# Mutating an antibody Fv against a Micromonosporaceae DNA-binding protein

The starting design is an antibody Fv, made of a heavy variable domain (VH) and a light one (VL). Its target is a DNA-binding protein from Micromonosporaceae, possibly a single domain of it, and the modelling cannot place the Fv on it with any certainty. All structures and binding outcomes here are computed predictions, not laboratory measurements.

Target sequence: MAAKVIRLMGAHEIRIRLGGVSRQRAYQITSRADFPKEVADLAQGKVWLTEDVEAWMKAHRRDEAEDGV

Starting design: VH: EVQLVQSGAEVKKPGESLKISCKGSGYRFTKSDVGWVRQMPGKGLEWMGIIEPKNSKTRYSPSFQGQVTISADKSITTAYLQWSSLKASDTAMYYCARLRKTPFKTSLHWGQGTLVTVSS VL: DIVMTQTPLSSPVTLGQPASISCRSSQSVVDELGITELYWLQQRPGQPPRLLIYEVQQRASGVPDRFSGSGAGTDFTLKISRVEAEDVGVYYCMQAGKHPFTFGGGTKVEIK

Predicted structure:
């Protein structure tokens, strides 16, 4: 295989990326219809591509910045 | 900071027209919706309608459809609520509210209110 | 239109004791993104409304943790764990999941 590393995020990584939110809050956010599709659904939970989550975060971070100072 | 500043109190007679304003600041006006809420004296809150300033799309609650006009002027970040012919039953406090839903939070900011008194 | 039914109409409470307010929607308040758009507002005497809770249970910025929301389906509850003098006012549930948005009839919280 090529040396390209596929970067993945589970619920724990997403909670950290969202600023340390609760498990319940992360579940609500990741359950949105517009949140990226998971690439796997394991016994331990769903798994996403990091690049998809980061793109989604960037798009919605811009929306937050537009709410003022 | 997000602020909604409404025009001042009005004392009117039945049959007169009125246009009250809600000026928003501290946010991108076209990225939020503006709603209007009536509160008759001693009563609860009533949703009147909402405008998307980006495209001027409005939605009215059925009891207010055809009774008022909601509009916005993006160039001065201002929403309006307008009557062509006031009735005594229009006597109430009117609030504007800015609604923005994001994946991370909902913001709902309120103007200070405009008291409209309609009497002979 | 979605009818929002609040109980009780009035809730006199001793300082430091809990208060609980119920809200029931006549139909689902879930929006097209799958979000339950159920809000709680506080209106202190002589003031505009203030957002307390959004998405059933999320506290808005600056809202004390003695306010908590819960619910599932069409049944929702606001709790104040220890009522303080500043909590006097009227509380409204509001749905913003489907147009037109609608309010509950309000619950007056007062100190007895």
């Amino acid at each position: 295989m090529a040396a390209k590393v596929i970067r993945l995020m589970g619920a724990h990584e997403i909670r950290i990326r969202l600023g340390g939110v609760s498990r319940q809050r992360a579940y609500q956010i990741t359950s949105r219809a517009d949140f990226p599709k998971e690439v796997a659904d394991l016994a331990q939970g769903k798994v996403w591509l990091t690049e998809d989550v980061e793109a989604w975060m960037k798009a919605h971070r811009r929306d937050e910045a537009e709410d003022g100072v | 900071e997000v602020q909604l500043v409404q025009s001042g109190a009005e004392v009117k007679k039945p049959g007169e027209s009125l246009k009250i304003s809600c000026k928003g600041s501290g946010y991108r006006f076209t990225k939020s919706d503006v709603g209007w809420v009536r509160q008759m004296p001693g009563k609860g809150l009533e949703w009147m309608g909402i405008i998307e300033p980006k495209n001027s799309k409005t939605r009215y609650s059925p009891s207010f459809q055809g009774q008022v006009t909601i509009s916005a002027d993006k160039s001065i970040t201002t929403a309006y609520l307008q009557w062509s012919s006031l009735k005594a039953s229009d006597t109430a406090m009117y609030y504007c509210a800015r609604l923005r839903k994001t994946p991370f939070k909902t913001s709902l900011h309120w103007g200070q209110g405009t008291l409209v008194t309609v009497s002979s | 239109d979605i009818v929002m039914t609040q109980t009780p109409l009035s809730s006199p409470v001793t300082l430091g004791q809990p208060a609980s307010i119920s809200c029931r929607s006549s139909q689902s308040v879930v929006d097209e993104l799958g979000i339950t758009e159920l809000y709680w507002l506080q209106q202190r005497p002589g003031q505009p409304p203030r957002l307390l809770i959004y998405e059933v249970q999320q506290r808005a910025s600056g809202v004390p943790d003695r306010f908590s929301g819960s619910g599932a389906g069409t049944d929702f509850t606001l709790k104040i764990s220890r009522v303080e003098a500043e909590d006097v006012g009227v509380y409204y549930c509001m749905q913003a999941g489907k147009h037109p948005f609608t309010f509950g009839g309000g619950t007056k919280v007062e100190i007895k």

Residues are numbered sequentially along each chain, not by an antibody scheme. Each mutant is made from and compared with the current lead, the best design so far.

## VL Gln57Ser and Gln58Glu

Neither CDR-L2 glutamine has a known partner. Do VL Gln57Ser and Gln58Glu enhance affinity, leave it alone or reduce it?

Together they reduce predicted affinity, so the starting design remains the current lead. The mutant's placement is also uncertain, and neither mutation can be singled out.

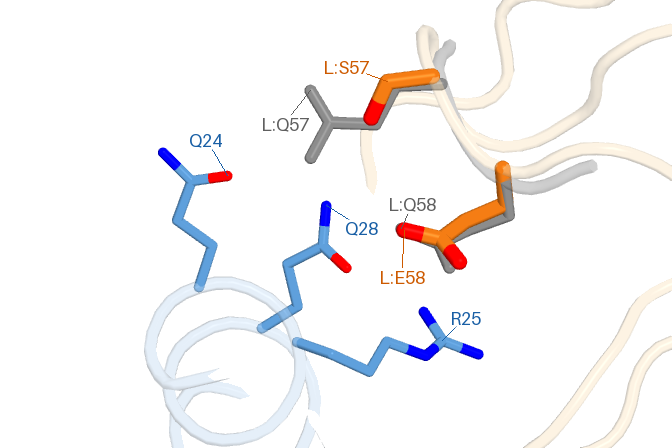
VL Gln57Ser and Gln58Glu, with old side chains in gray, new ones in orange and target Gln24, Arg25 and Gln28 in blue. In every panel, a dashed line is a polar contact in that particular model; only those that persist from model to model count as bonds in the text.

## VH Thr102Gln

VH Thr102Gln lengthens a polar CDR-H3 side chain whose contacts are unresolved. Is the mutant better, worse or tied?

It is predicted to be worse and is dropped. Glutamine is more flexible than threonine, but without a dependable pose the cause stays open.

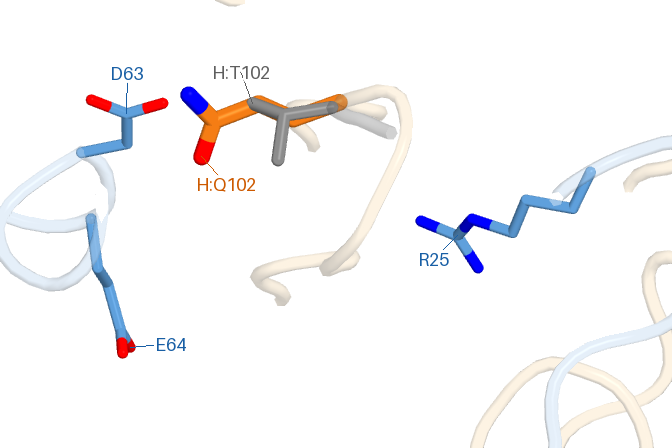
VH Thr102Gln with target Arg25, Asp63 and Glu64, the old binder laid onto the new pose.

## VH Phe104His

VH Phe104, also in CDR-H3, has no assignable contacts. How does Phe104His alter recognition of the target?

Modelled recognition worsens, and phenylalanine stays. The pose remains unsettled, though a smaller, more polar ring would plausibly offer less hydrophobic packing.

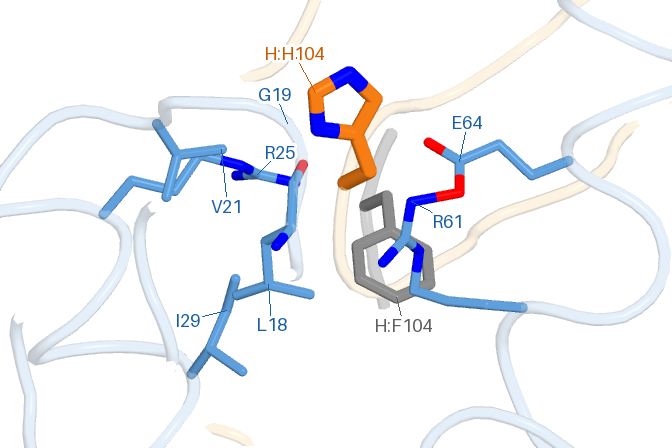
VH Phe104His with target residues including Leu18, Val21, Arg25 and Ile29.

## VH Pro103Val

VH Pro103Val replaces the neighbouring proline, whose partners are equally unclear. How does this mutant fare?

It fares worse in the prediction and is set aside. No reliable contacts explain this, but proline's ring may hold CDR-H3 in a useful shape.

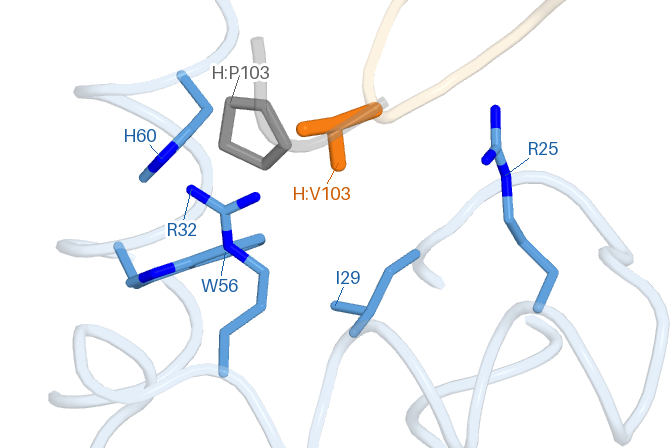
VH Pro103Val with target Arg25, Ile29, Arg32, Trp56 and His60.

## VH Phe104Tyr

VH Phe104Tyr adds a hydroxyl to the still unplaced CDR-H3 ring. Does binding improve?

No, predicted binding declines, and the mutation is not kept. There is again no trustworthy pose, but the tyrosine and histidine results both suggest that polar groups are unwelcome here.

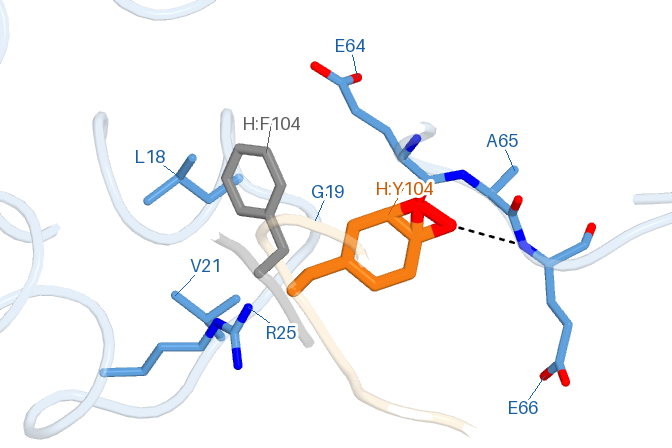
VH Phe104Tyr with target residues including Leu18, Val21, Arg25 and Glu64.

## VH Lys105Arg and VL Tyr54Phe

VH Lys105Arg keeps a positive charge in CDR-H3, while VL Tyr54Phe removes a framework hydroxyl. Neither original residue has established contacts. How does the pair rate?

It is most likely harmful to binding, as modelled, and is discarded. Both mutations are conservative, and the uncertain structure cannot show which carries the cost.

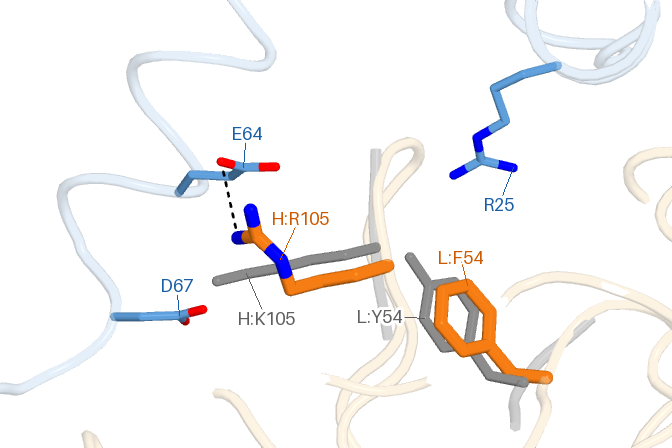
VH Lys105Arg and VL Tyr54Phe with target Arg25, Glu64 and Asp67.

## VH Tyr27Asp and Lys105Tyr

VH Tyr27Asp in CDR-H1 and Lys105Tyr in CDR-H3 replace residues with undetermined partners. Is their effect enhancing, neutral or detrimental?

The computed effect is detrimental, so the starting design stays. No firm pose emerges. The pair makes the Fv more negative, but whether charge or shape matters is unknown.

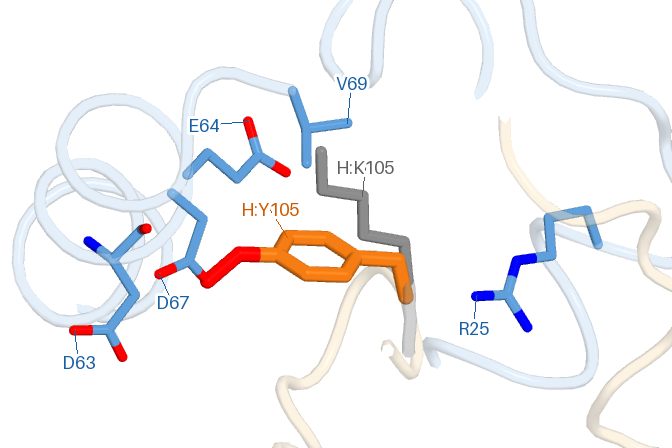
VH Lys105Tyr with target Arg25, Asp63, Glu64, Asp67 and Val69.

## VH Ser107Arg

VH Ser107Arg puts a long, positive side chain in place of a CDR-H3 serine with no defined contacts. Is that better, worse or a tie?

It is predicted to be better, and the mutant becomes the current lead. The Fv now takes a definite pose, with VH Arg107 forming salt bridges to target Glu64 and Asp67 and resting against the latter. Charge pairing with this acidic helical stretch probably helps anchor the loop.

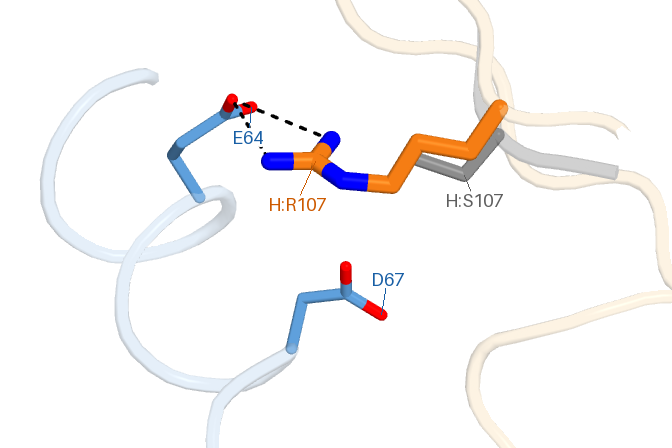
VH Ser107Arg with target Glu64 and Asp67.

## VH Ser32Gly and Phe104Leu

VH Ser32 in CDR-H1 grazes target Asp67. VH Phe104 nestles against target Leu18, Trp56, Met57 and His60, and its backbone hydrogen-bonds to target Arg25. What do Ser32Gly and Phe104Leu do to recognition?

Predicted recognition worsens, and neither is retained. The pose becomes uncertain again. Leucine may cover the hydrophobic patch less fully, or glycine may loosen CDR-H1; this mutant cannot separate the two.

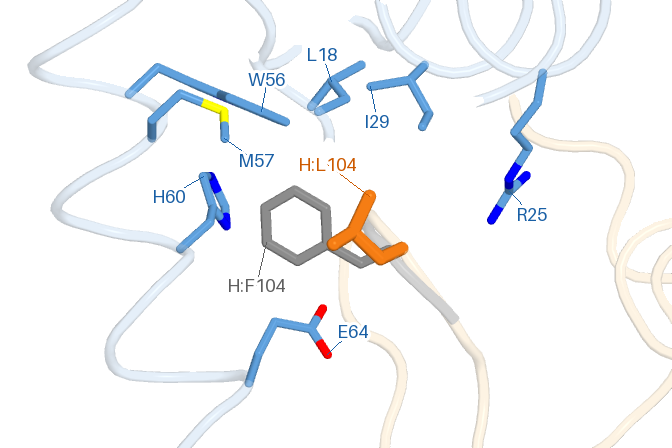
VH Phe104Leu with target residues including Leu18, Arg25, Trp56, Met57 and His60.

## VH Phe104Pro

VH Phe104Pro takes the aromatic ring away from that same patch around target Trp56. How does it fare against the current lead?

It is predicted to fare far worse and is rejected. The Fv loses its defined placement. Proline probably cannot reach across the patch, and its constrained backbone may also disturb the hydrogen bond to target Arg25.

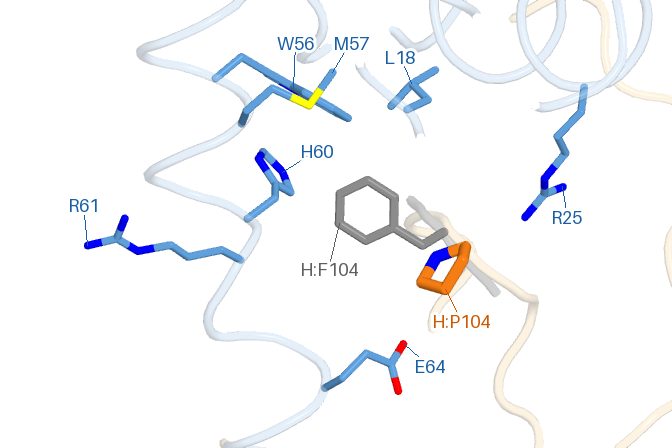
VH Phe104Pro with target residues including Leu18, Arg25, Trp56, Met57 and His60.

## VH Thr102Ala and Arg107Trp

VH Thr102 lies against target Glu64 and hydrogen-bonds to it, while VH Arg107 pairs with target Glu64 and Asp67. Is binding improved by Thr102Ala with Arg107Trp?

No, computed binding declines sharply, and the current lead stands. No dependable pose survives. Removing both a hydroxyl and a positive charge probably leaves the acidic stretch poorly matched, though each mutation's share is unknown.

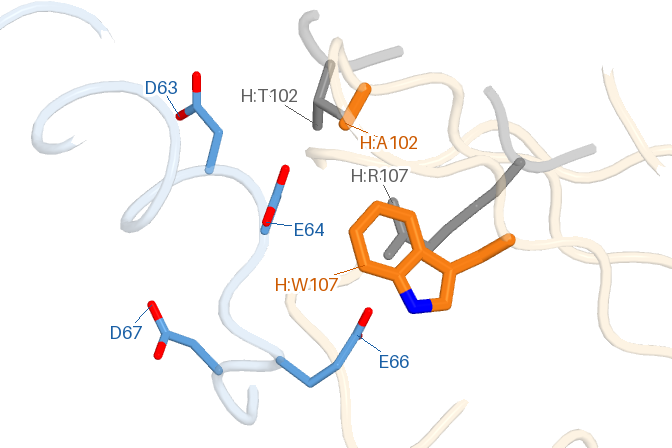
VH Thr102Ala and Arg107Trp with target Asp63, Glu64, Glu66 and Asp67.

## VL Ile35Val

VL Ile35 in CDR-L1 leans on target Arg32, a loop residue. How does Ile35Val, which trims off one carbon, rate?

It is predicted to be highly beneficial and is carried forward. Valine still touches target Arg32, while target Gln28 gains hydrogen bonds with VL Gln57 and the backbone of VL Glu55. The smaller side chain may let VL settle more closely, bringing CDR-L2 within bonding reach.

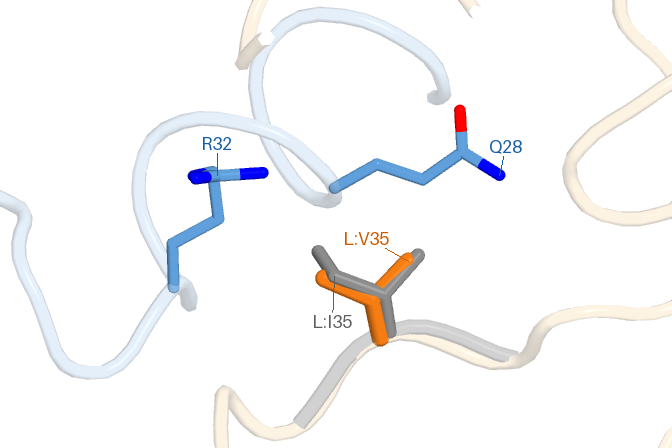
VL Ile35Val with target Gln28 and Arg32.

## VH Thr102Ser

VH Thr102Ser keeps the hydroxyl but removes the methyl from the residue bonded to and resting on target Glu64. Is this enhancing, neutral or detrimental?

It is detrimental to predicted affinity, so threonine stays. Serine keeps the hydrogen bond but loses the packing. VH Arg100 also loses its salt bridge and packing with target Asp67, and the VL Glu55 backbone lets go of target Gln28. The methyl may steady the loop in a way that supports other contacts.

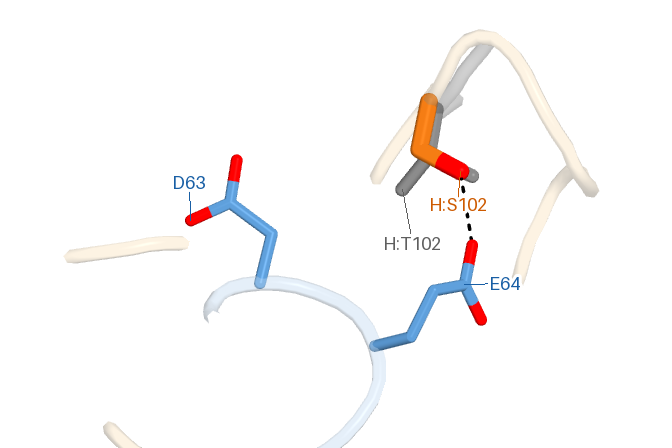
VH Thr102Ser with target Asp63 and Glu64.

## VL Leu33Lys and Gly34Asn

In CDR-L1, VL Leu33 touches target Asp34 and shares a backbone-to-backbone hydrogen bond with target Ala33, while VL Gly34 has no lasting contact. Do Leu33Lys and Gly34Asn come out better, worse or level?

They come out better in the modelling, and both join the current lead. Asparagine adds a hydrogen bond to the backbone of target Ser31. Lysine keeps the backbone bond but loses the contact with target Asp34 and sits near the similarly charged target Arg32. The new bond may outweigh that repulsion, although the pair alone cannot assign credit.

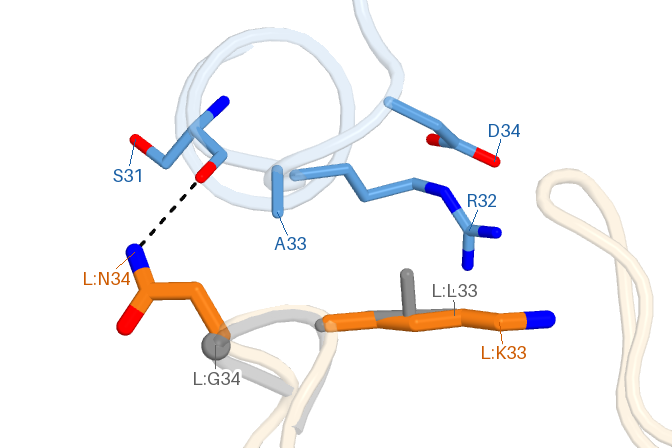
VL Leu33Lys and Gly34Asn with target Ser31, Arg32, Ala33 and Asp34.

## VH Arg28Asn

VH Arg28 in CDR-H1 lies against target Glu66. How does Arg28Asn affect recognition?

Predicted recognition is essentially unchanged, and the current lead keeps arginine. The packing gives way to a backbone-to-backbone hydrogen bond with target Asp67, which may be a roughly even trade.

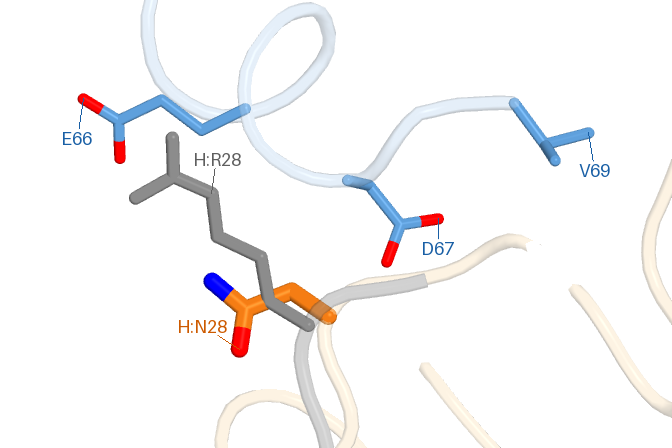
VH Arg28Asn with target Glu66, Asp67 and Val69.

## VH Thr102Val

VH Thr102Val preserves the branched shape that rests on target Glu64 but replaces the hydrogen-bonding hydroxyl with a methyl. How does this mutant fare?

It fares far worse in the prediction and is dropped. Valine only brushes target Asp63 and Glu64. VH Arg100 loses its salt bridge to target Asp67, as does VH Arg107 to target Glu64.

New contacts do not compensate: VH Phe104 reaches target Ile29, VH Arg107 bonds to the backbone of target Glu64, and the backbones of VH Gly26 and target Gly68 pair up. The hydroxyl probably helps align CDR-H3 with the acidic stretch, and the serine result suggests that the methyl is needed alongside it.

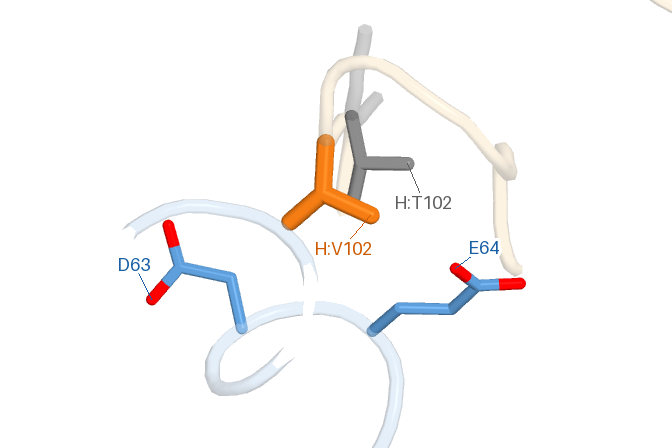
VH Thr102Val with target Asp63 and Glu64.

## VL Lys33Met

VL Lys33 bonds backbone to backbone with target Ala33 and holds its charge near target Arg32. Does the uncharged replacement Lys33Met improve binding?

No, predicted binding is on a par, and lysine stays. Methionine keeps the backbone bond and contacts target Ala33 and Asp34, but VL Val35 loses touch with target Arg32. These changes may cancel, and the nearby like charges appear to cost little.

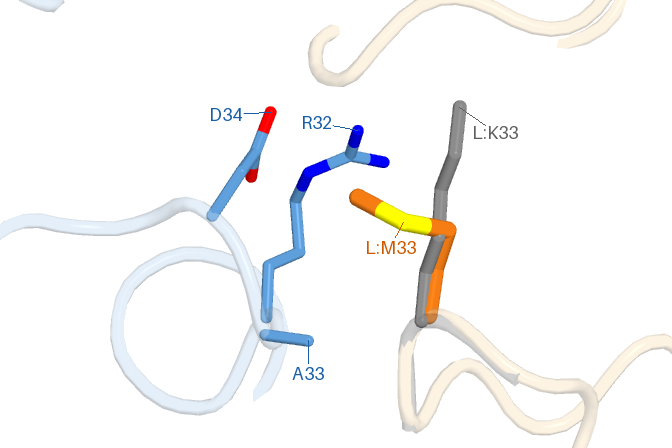
VL Lys33Met with target Arg32, Ala33 and Asp34.

## Which design ranks highest?

The overall best carries VH Ser107Arg with VL Leu33Lys, Gly34Asn and Ile35Val. It is predicted to bind far better than the starting design, with a confidently modelled interface.

Final design: VH: EVQLVQSGAEVKKPGESLKISCKGSGYRFTKSDVGWVRQMPGKGLEWMGIIEPKNSKTRYSPSFQGQVTISADKSITTAYLQWSSLKASDTAMYYCARLRKTPFKTRLHWGQGTLVTVSS VL: DIVMTQTPLSSPVTLGQPASISCRSSQSVVDEKNVTELYWLQQRPGQPPRLLIYEVQQRASGVPDRFSGSGAGTDFTLKISRVEAEDVGVYYCMQAGKHPFTFGGGTKVEIK

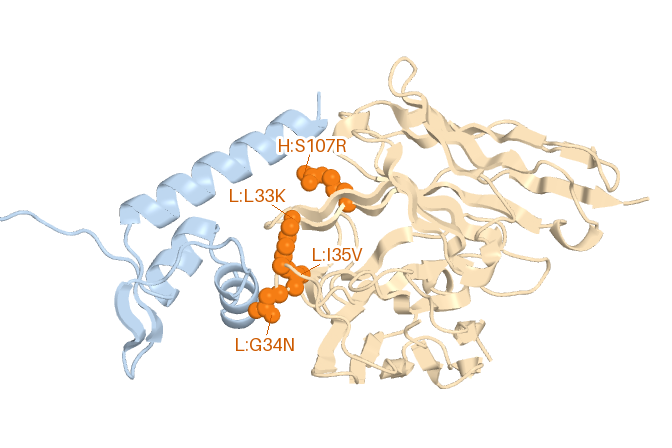
The whole final complex, with the target in pale blue, the binder in pale orange and side chains that differ from the start as orange spheres.

## What does this target want from a binder?

The predictions favor positive side chains facing the target's acidic stretch of Asp63, Glu64, Glu66 and Asp67. VH Arg107 has the most direct support, and VH Lys31, Arg98 and Arg100 add salt bridges that no mutant tests. Beside them, VH 102 does best as threonine, which offers target Glu64 both a hydrogen bond and packing.

For the hydrophobic patch around target Leu18, Trp56 and Met57, they favor the nonpolar ring of VH Phe104. Next to it, rigid VH Pro103 meets target Arg32, Trp56 and His60, and both residues' backbones bond to target Arg25.

In VL, they favor compact Val35 against target Arg32 and polar partners elsewhere: Asn34 for the backbone of target Ser31, Glu55 for a salt bridge to target Arg25, and Gln57 for target Gln24 and Gln28. VL 33 and VH 28 appear more tolerant of substitution.

The predictions argue against polar rings or proline at VH 104, valine at VH 103, and the extra bulk of isoleucine at VL 35. At VH 102, they discourage lengthening the side chain, removing its methyl and especially removing its hydroxyl.